# Nanobody edits against a Verrucomicrobiota heavy-metal-associated domain

The target was a heavy-metal-associated domain-containing protein from Verrucomicrobiota, possibly one domain of a longer chain. The site was a mostly helical surface, mixing charged and hydrophobic side chains and bordered by loops. All structures and binding changes came from a prediction model; none was measured.

Target sequence: MMIEIEVYAPGLRAESRLLELRGQMDLIPQVRYKVDTHHELVYFELDEPTEVSMKDVMEVFTNIGLQPRLVGQVPEELV

Starting nanobody: QVQLQESGGGLVQAGGSLRLSCAVSGITISRFVMYWYRQAPGKQRELVAIINPGGDTDYADSAKGRFTISRDNTKNTVYLQMDNLKPEDTAVYYCNAKTRRESYWGQGTQVTVSS

The predicted pose of the binder on its target:
């Protein structure tokens, strides 16, 4: 089963932030992601069961100095 | 005690080369993502290069084609080969080792590129 998360991260499309995002995602390689650079959105896919929390996902952005916003609701599997 | 010790910095003329080393003790780097950052006076620290446990690399645009990150897990050491150096590369260079739960920094090595 797959858990999907969409995050809006204003400021992400700056060159240095995309590299820093890559650096953060290498720390959780089991999580797949796609970046929509134009709209500054990141789509995450997590397989159940997962030890990755919603906090872990949001920290990807706060660790690089961005203020992320979840699009939609927190998946029930991660509450 | 975890220690990351950078070396290989110094003064070099523009167009020259330097090889930085980051010797690591207290942890085994094989499961860590390894990073090189740099910080020039009056500027924020910036990420320059990444190498993950699988050996995949990425670089800042300012470094692409000139810098090469590598790792030697048997020597527990990470390298940054810097070629065609420019005065804009002048900075203190830091290595950083991270997992999801751990982060360790070196003390930095000065690189000065004169015109």
């Amino acid at each position: 089963m797959m858990i999907e998360i969409e995050v809006y991260a204003p400021g992400l499309r700056a060159e240095s932030r995309l590299l820093e995002l890559r650096g953060q995602m290498d720390l959780i390689p089991q999580v797949r992601y796609k970046v929509d650079t134009h709209h500054e959105l990141v789509y995450f896919e997590l397989d159940e069961p997962t030890e990755v929390s919603m906090k872990d996902v949001m920290e990807v952005f706060t660790n690089i100095g961005l203020q992320p916003r979840l699009v939609g609701q927190v998946p029930e599997e991660l509450v | 005690q975890v220690q990351l010790q950078e070396s290989g910095g110094g003064l070099v003329q523009a167009g020259g080369s330097l090889r930085l080393s980051c010797a690591v003790s207290g942890i085994t780097i094989s499961r860590f993502v390894m990073y090189w950052y740099r910080q020039a006076p009056g500027k924020q620290r910036e990420l320059v290069a990444i190498i993950n446990p699988g050996g995949d690399t990425d670089y800042a645009d300012s470094a692409k084609g000139r810098f090469t990150i590598s790792r030697d897990n048997t020597k527990n050491t990470v390298y940054l080969q810097m070629d065609n150096l420019k005065p804009e590369d002048t900075a203190v260079y830091y290595c950083n080792a991270k997992t999801r739960r751990e982060s360790y920094w070196g003390q930095g090595t000065q690189v000065t590129v004169s015109s």

Numbering is sequential along each chain, not by an antibody scheme. All edits were to the binder, and each mutant was compared with the baseline, the best design up to that point.

## Asn52→Lys + Tyr59→Leu + Lys98→Arg

Predicted affinity was far lower, and the complex could not be modelled reliably. In CDR2, Asn52 had rested against target Asp26 and Tyr59 had grazed target Leu19; in CDR3, Lys98 had lain against target Leu27. Lysine might have paired with Asp26, but any benefit failed to show in this combination.

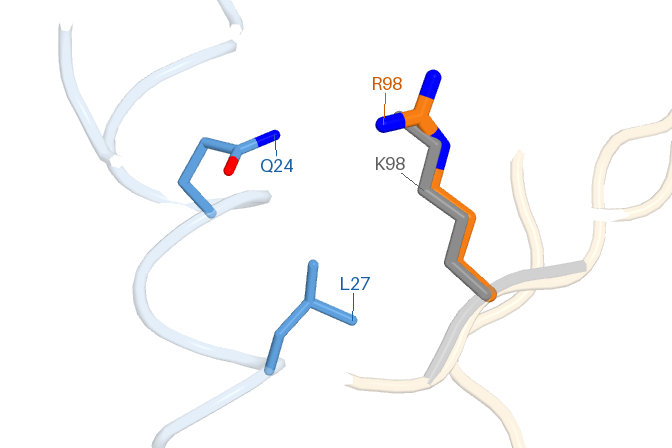
Lys98→Arg near target Gln24 and Leu27, with the old side chain gray, the new one orange and target residues blue. The close-ups each come from a single predicted structure, whose polar contacts are dashed; the text follows the consensus of the predictions, so the two can differ.

## Ile50→Leu + Thr99→Lys

The modelled interaction became much weaker, with no dependable binding mode. Ile50 in CDR2 had packed against target Leu19 and Arg22, while Thr99 in CDR3 had only brushed target Leu27. Leucine's different branching or the added charge may have disturbed the fit.

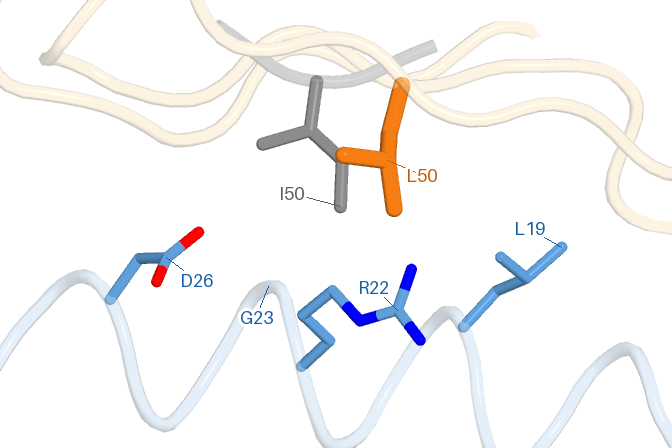
Ile50→Leu with target Leu19, Arg22, Gly23 and Asp26.

## Tyr35→Phe + Thr57→Ser + Lys98→Asn

This mutant was predicted to strengthen binding and became the baseline. In CDR1, Phe35 lost tyrosine's hydrogen bond to the backbone of target Gly23 but still lay against that residue. Glycine has no side chain, so it lets a flat ring approach the helix closely. Ser57 in CDR2 skimmed target Arg22, as threonine had. Asn98 touched target Leu27 more lightly than lysine, and removing a charge beside that hydrophobic residue may have helped, although no edit was isolated.

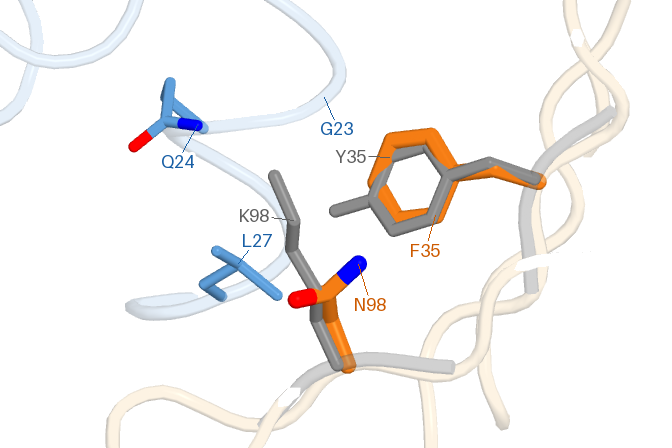
Tyr35→Phe and Lys98→Asn with target Gly23, Gln24 and Leu27.

## Phe35→Leu + Ile50→Thr + Tyr59→Phe

The predicted effect was strongly negative, leaving the binder's placement uncertain. The edits removed the ring over target Gly23 and put a smaller, polar residue against target Leu19 and Arg22, plausibly loosening the packing. Tyr59 had been only marginally in contact with target Glu15 and Leu19.

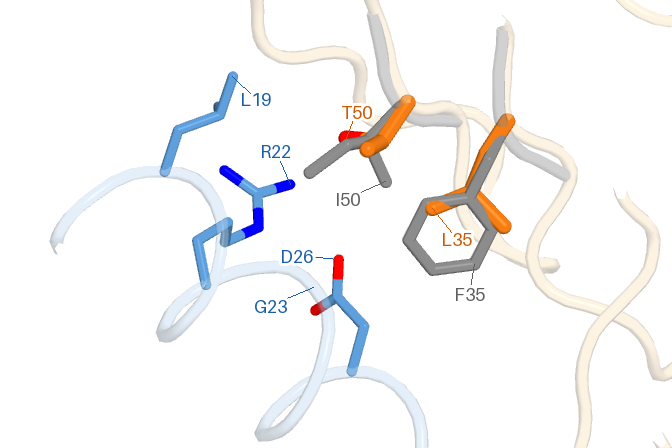
Ile50→Thr and Phe35→Leu, overlaid on the baseline pose, with target Leu19, Arg22, Gly23 and Asp26.

## Asp56→Glu + Ser57→Thr + Glu102→Ser

These edits were computed to be highly unfavorable and gave no reliable complex. The binder's Asp56 and Ser57, both in CDR2, had just reached target Arg22, and Glu102 in CDR3 had no consistent contact. Such slight contacts did not explain the loss.

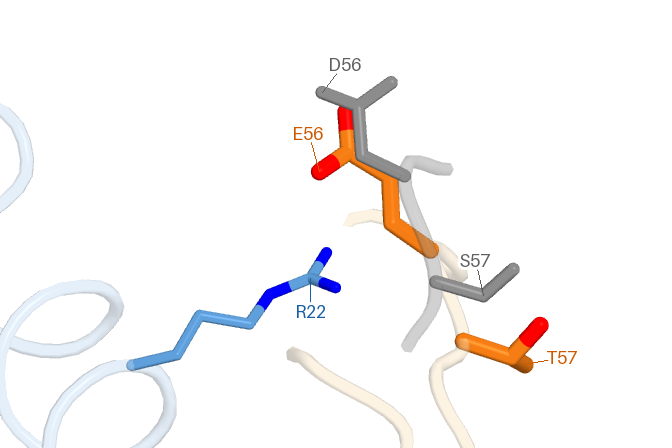
Binder Asp56→Glu and Ser57→Thr near target Arg22.

## Ser57→Thr + Asp58→Ser

Predicted affinity was essentially unchanged, and the baseline was kept. Asp58 in CDR2 had packed on target Leu19 and Arg22 and formed a salt bridge with the arginine. Ser58 lost the Leu19 contact but hydrogen-bonded to Arg22 and stayed against it, while Thr57 made no lasting contact. A neutral hydrogen bond could apparently stand in for the charge pair.

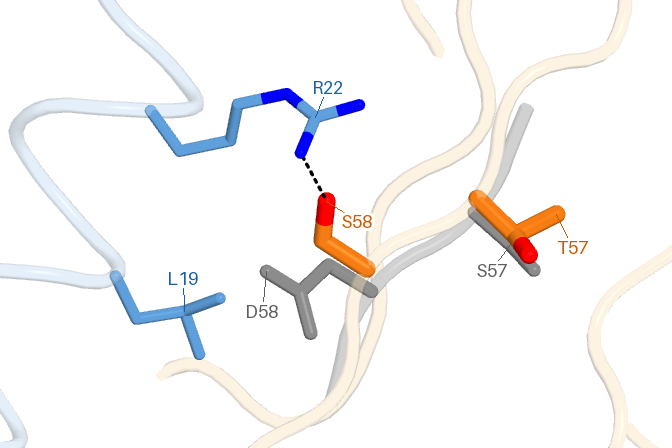
Asp58→Ser and Ser57→Thr with target Leu19 and Arg22.

## Phe35→Leu + Ile50→Ser

This pair was predicted to weaken binding sharply, and no convincing arrangement emerged. Both side chains shrank, probably leaving target Leu19, Arg22 and Gly23 poorly covered.

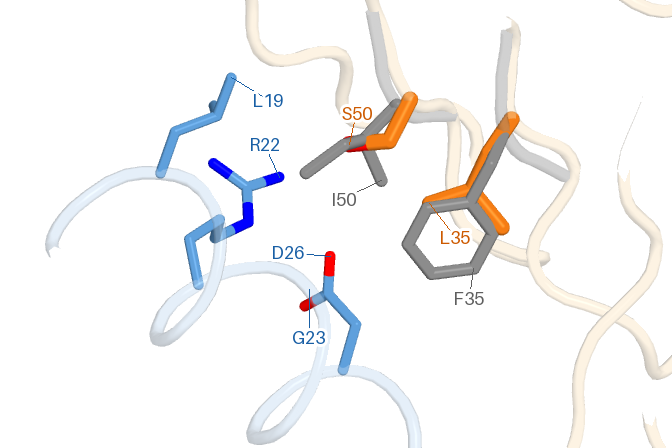
Ile50→Ser and Phe35→Leu, overlaid on the baseline pose, with target Leu19, Arg22, Gly23 and Asp26.

## Ile50→Tyr + Tyr59→Arg

The modelled interaction got stronger, and this mutant became the baseline. Tyr50 retained isoleucine's contacts with target Leu19 and Arg22 and extended to Gly23, whereas Arg59 only grazed Leu19. Elsewhere, binder Asn52 gained a hydrogen bond to target Asp26, and Arg100 in CDR3 settled against target Asp56. Binder Asp58 stopped packing on Arg22 but kept its salt bridge, and framework Asp61 lost a backbone hydrogen bond to target Glu15. The broad ring's coverage of the helix was a plausible cause, though Arg59 may have contributed.

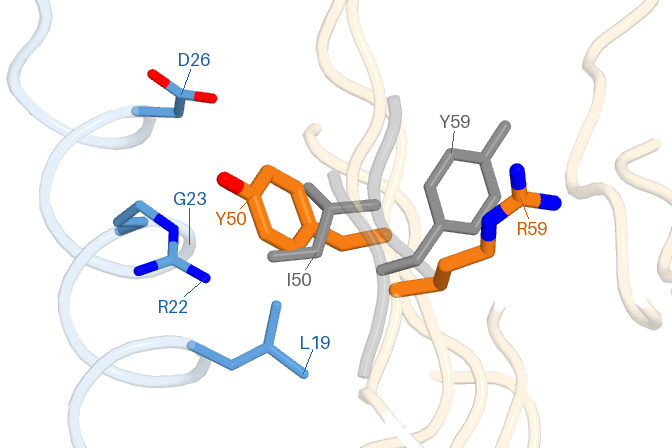
Ile50→Tyr and Tyr59→Arg with target Leu19, Arg22, Gly23 and Asp26.

## Val33→Ile + Tyr50→Phe + Asp58→Asn

Despite the conservative substitutions, predicted affinity was much lower and the pose was unresolved. Val33 in CDR1 had fitted against target Asp26 and Leu27, where isoleucine may have been too bulky. Tyr50's hydroxyl and the charge pairing Asp58 with target Arg22 were also removed, although the earlier serine mutant had tolerated losing that charge.

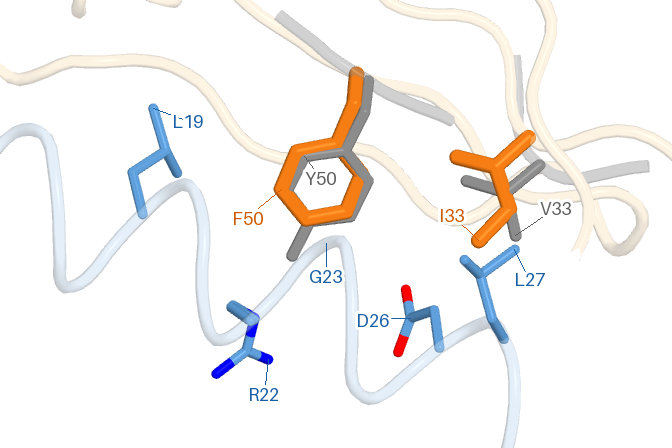
Tyr50→Phe and Val33→Ile with target Leu19, Arg22, Gly23, Asp26 and Leu27.

## Tyr50→Lys + Asn52→His

The combination was computed to be very unfavorable, with no trustworthy pose. Lysine replaced the ring with a positive charge near target Arg22, inviting repulsion. Histidine may not have reproduced asparagine's hydrogen bond to target Asp26.

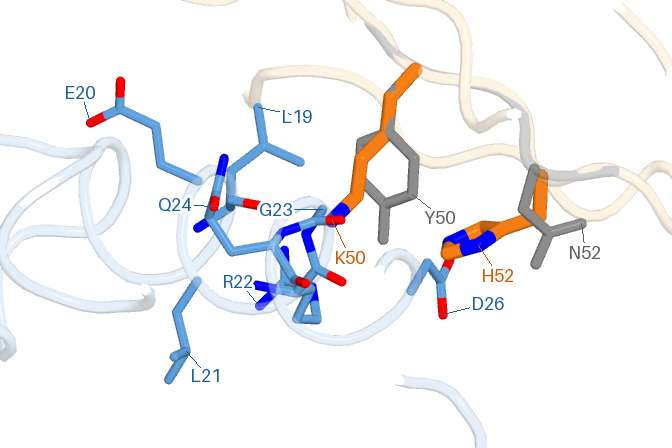
Tyr50→Lys and Asn52→His, overlaid on the baseline pose, with target Leu19 through Gln24 and Asp26.

## Phe35→Leu + Thr99→Phe + Arg100→Asn

The predicted effect was large and negative, and the binder found no clear position. Arg100 had packed on target Ile28 and Asp56 and formed salt bridges with target Glu51 and Asp56; short, neutral asparagine could not supply that pairing. The mutant also lost the ring over target Gly23 and added bulk near target Leu27.

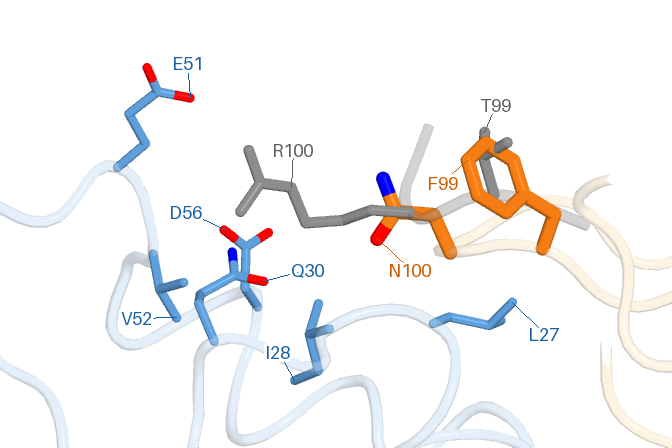
Arg100→Asn and Thr99→Phe with target Leu27, Ile28, Glu51 and Asp56.

## Phe35→His + Asn52→Val + Arg100→Asn

The modelled interaction weakened greatly and lacked a reliable geometry. Histidine offered target Gly23 a smaller, more polar ring, valine's side chain could not hydrogen-bond to target Asp26, and Arg100's charge was again absent. Any of these could have contributed.

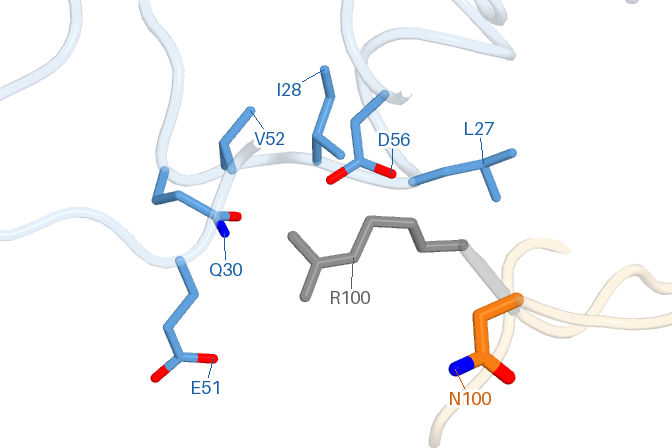
Arg100→Asn, overlaid on the baseline pose, with target Ile28, Glu51, Val52 and Asp56.

## Phe35→Leu + Asp58→Glu

Predicted affinity fell steeply, although a pose was retained. Glu58 preserved the target Leu19 contact and Arg22 salt bridge, but Leu35 no longer held against target Gly23. New hydrogen bonds joined binder Tyr37 to target Glu20 and binder Tyr50 to target Asp26. Meanwhile, binder Val33, Asn98 and Arg100 lost their packing on target Asp26, Leu27 and Asp56, respectively. This suggested a shifted binder whose new polar contacts did not repay the lost packing.

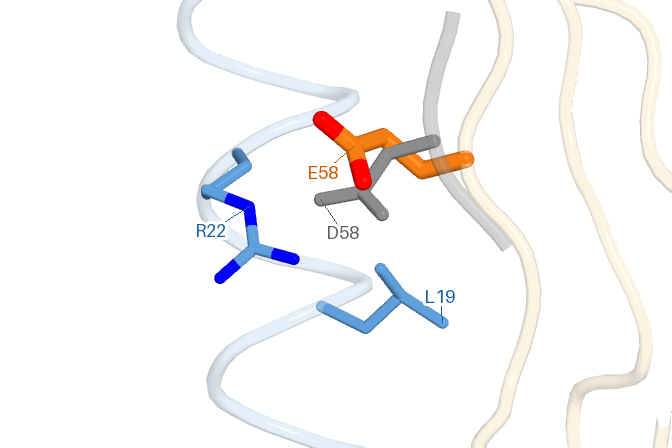
Asp58→Glu with target Leu19 and Arg22.

## Tyr50→Leu + Asn52→Ser

These edits were predicted to weaken binding substantially. Leu50 still met target Leu19 and Arg22 but no longer reached Gly23, and Ser52 kept only a faint contact with target Asp26, without the hydrogen bond. Binder Arg100 lost its packing on target Asp56, while binder Asp61 regained its backbone hydrogen bond to target Glu15. Both replacements appeared too short to maintain the fit.

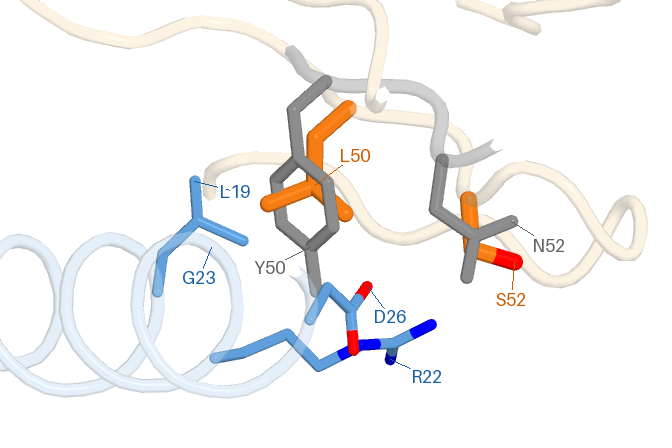
Tyr50→Leu and Asn52→Ser with target Leu19, Arg22, Gly23 and Asp26.

## Tyr50→Gln + Asn98→Val

This mutant was computed to be strongly unfavorable, with no credible pose. Flexible, polar glutamine probably covered the target helix less well than tyrosine. In the baseline, Asn98 had packed on target Leu27, and any benefit from hydrophobic valine there was not apparent.

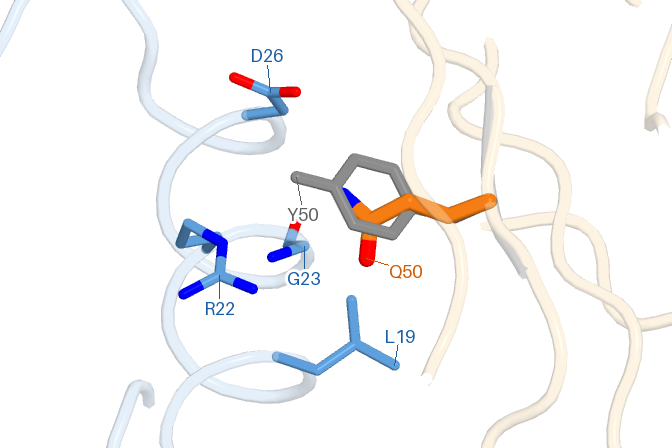
Tyr50→Gln, overlaid on the baseline pose, with target Leu19, Arg22, Gly23 and Asp26.

## Tyr50→Thr + Thr99→Ala + Arg100→Gly

The modelled interaction was far weaker, and the complex was poorly defined. The edits removed the ring over target Leu19, Arg22 and Gly23 and the side chain bridging target Glu51 and Asp56, probably costing two anchors. Thr99's contact with target Leu27 had been minor.

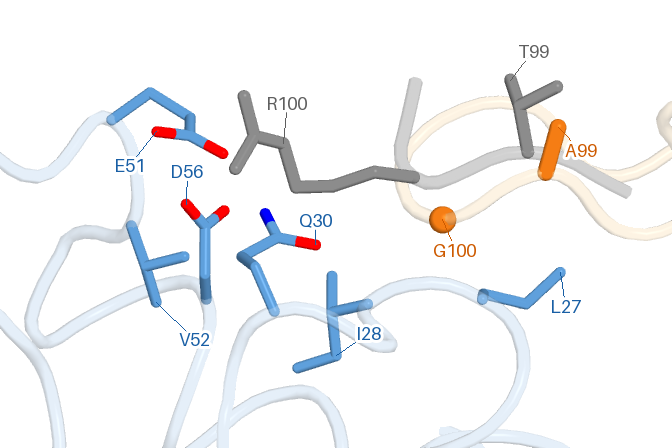
Arg100→Gly and Thr99→Ala with target Leu27, Ile28, Glu51 and Asp56.

## The resulting design

The best design carried Tyr35→Phe + Ile50→Tyr + Thr57→Ser + Tyr59→Arg + Lys98→Asn. Its interface was confidently modelled, and its predicted affinity was higher than the starting nanobody's.

Final sequence: QVQLQESGGGLVQAGGSLRLSCAVSGITISRFVMFWYRQAPGKQRELVAYINPGGDSDRADSAKGRFTISRDNTKNTVYLQMDNLKPEDTAVYYCNANTRRESYWGQGTQVTVSS

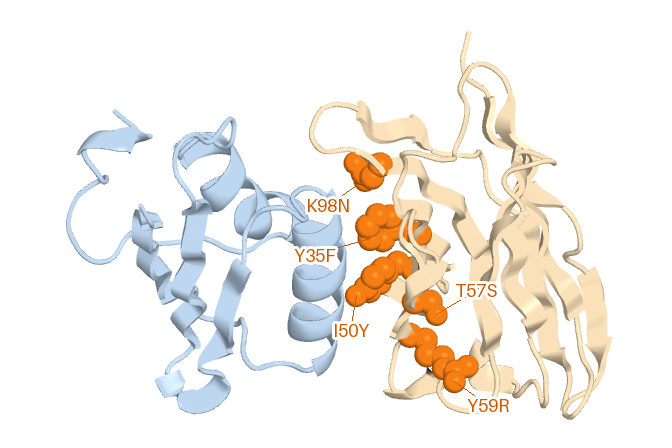
The final complex, with the target pale blue, the binder pale orange and side chains differing from the start as orange spheres.

## What the target wants from a binder

The predictions favored aromatic cover over the target helix: binder Phe35 on Gly23, and binder Tyr50 across Leu19, Arg22 and Gly23. Around these rings, compact Val33 met target Asp26 and Leu27, neutral Asn98 met target Leu27, and framework Leu47 met target Leu19 and Glu20.

The favored polar partners were binder Asn52 for target Asp26, aspartate or a hydrogen-bonding serine at binder position 58 for target Arg22, and a long, positive Arg100 for target Glu51 and Asp56.

The predictions argued against leucine or histidine at binder position 35, small or flexible residues at 50, and replacing Asn52 or Arg100. Even phenylalanine at 50 appeared only in a mutant with much lower predicted affinity. Because every mutant combined edits, these preferences remained inferences about individual positions.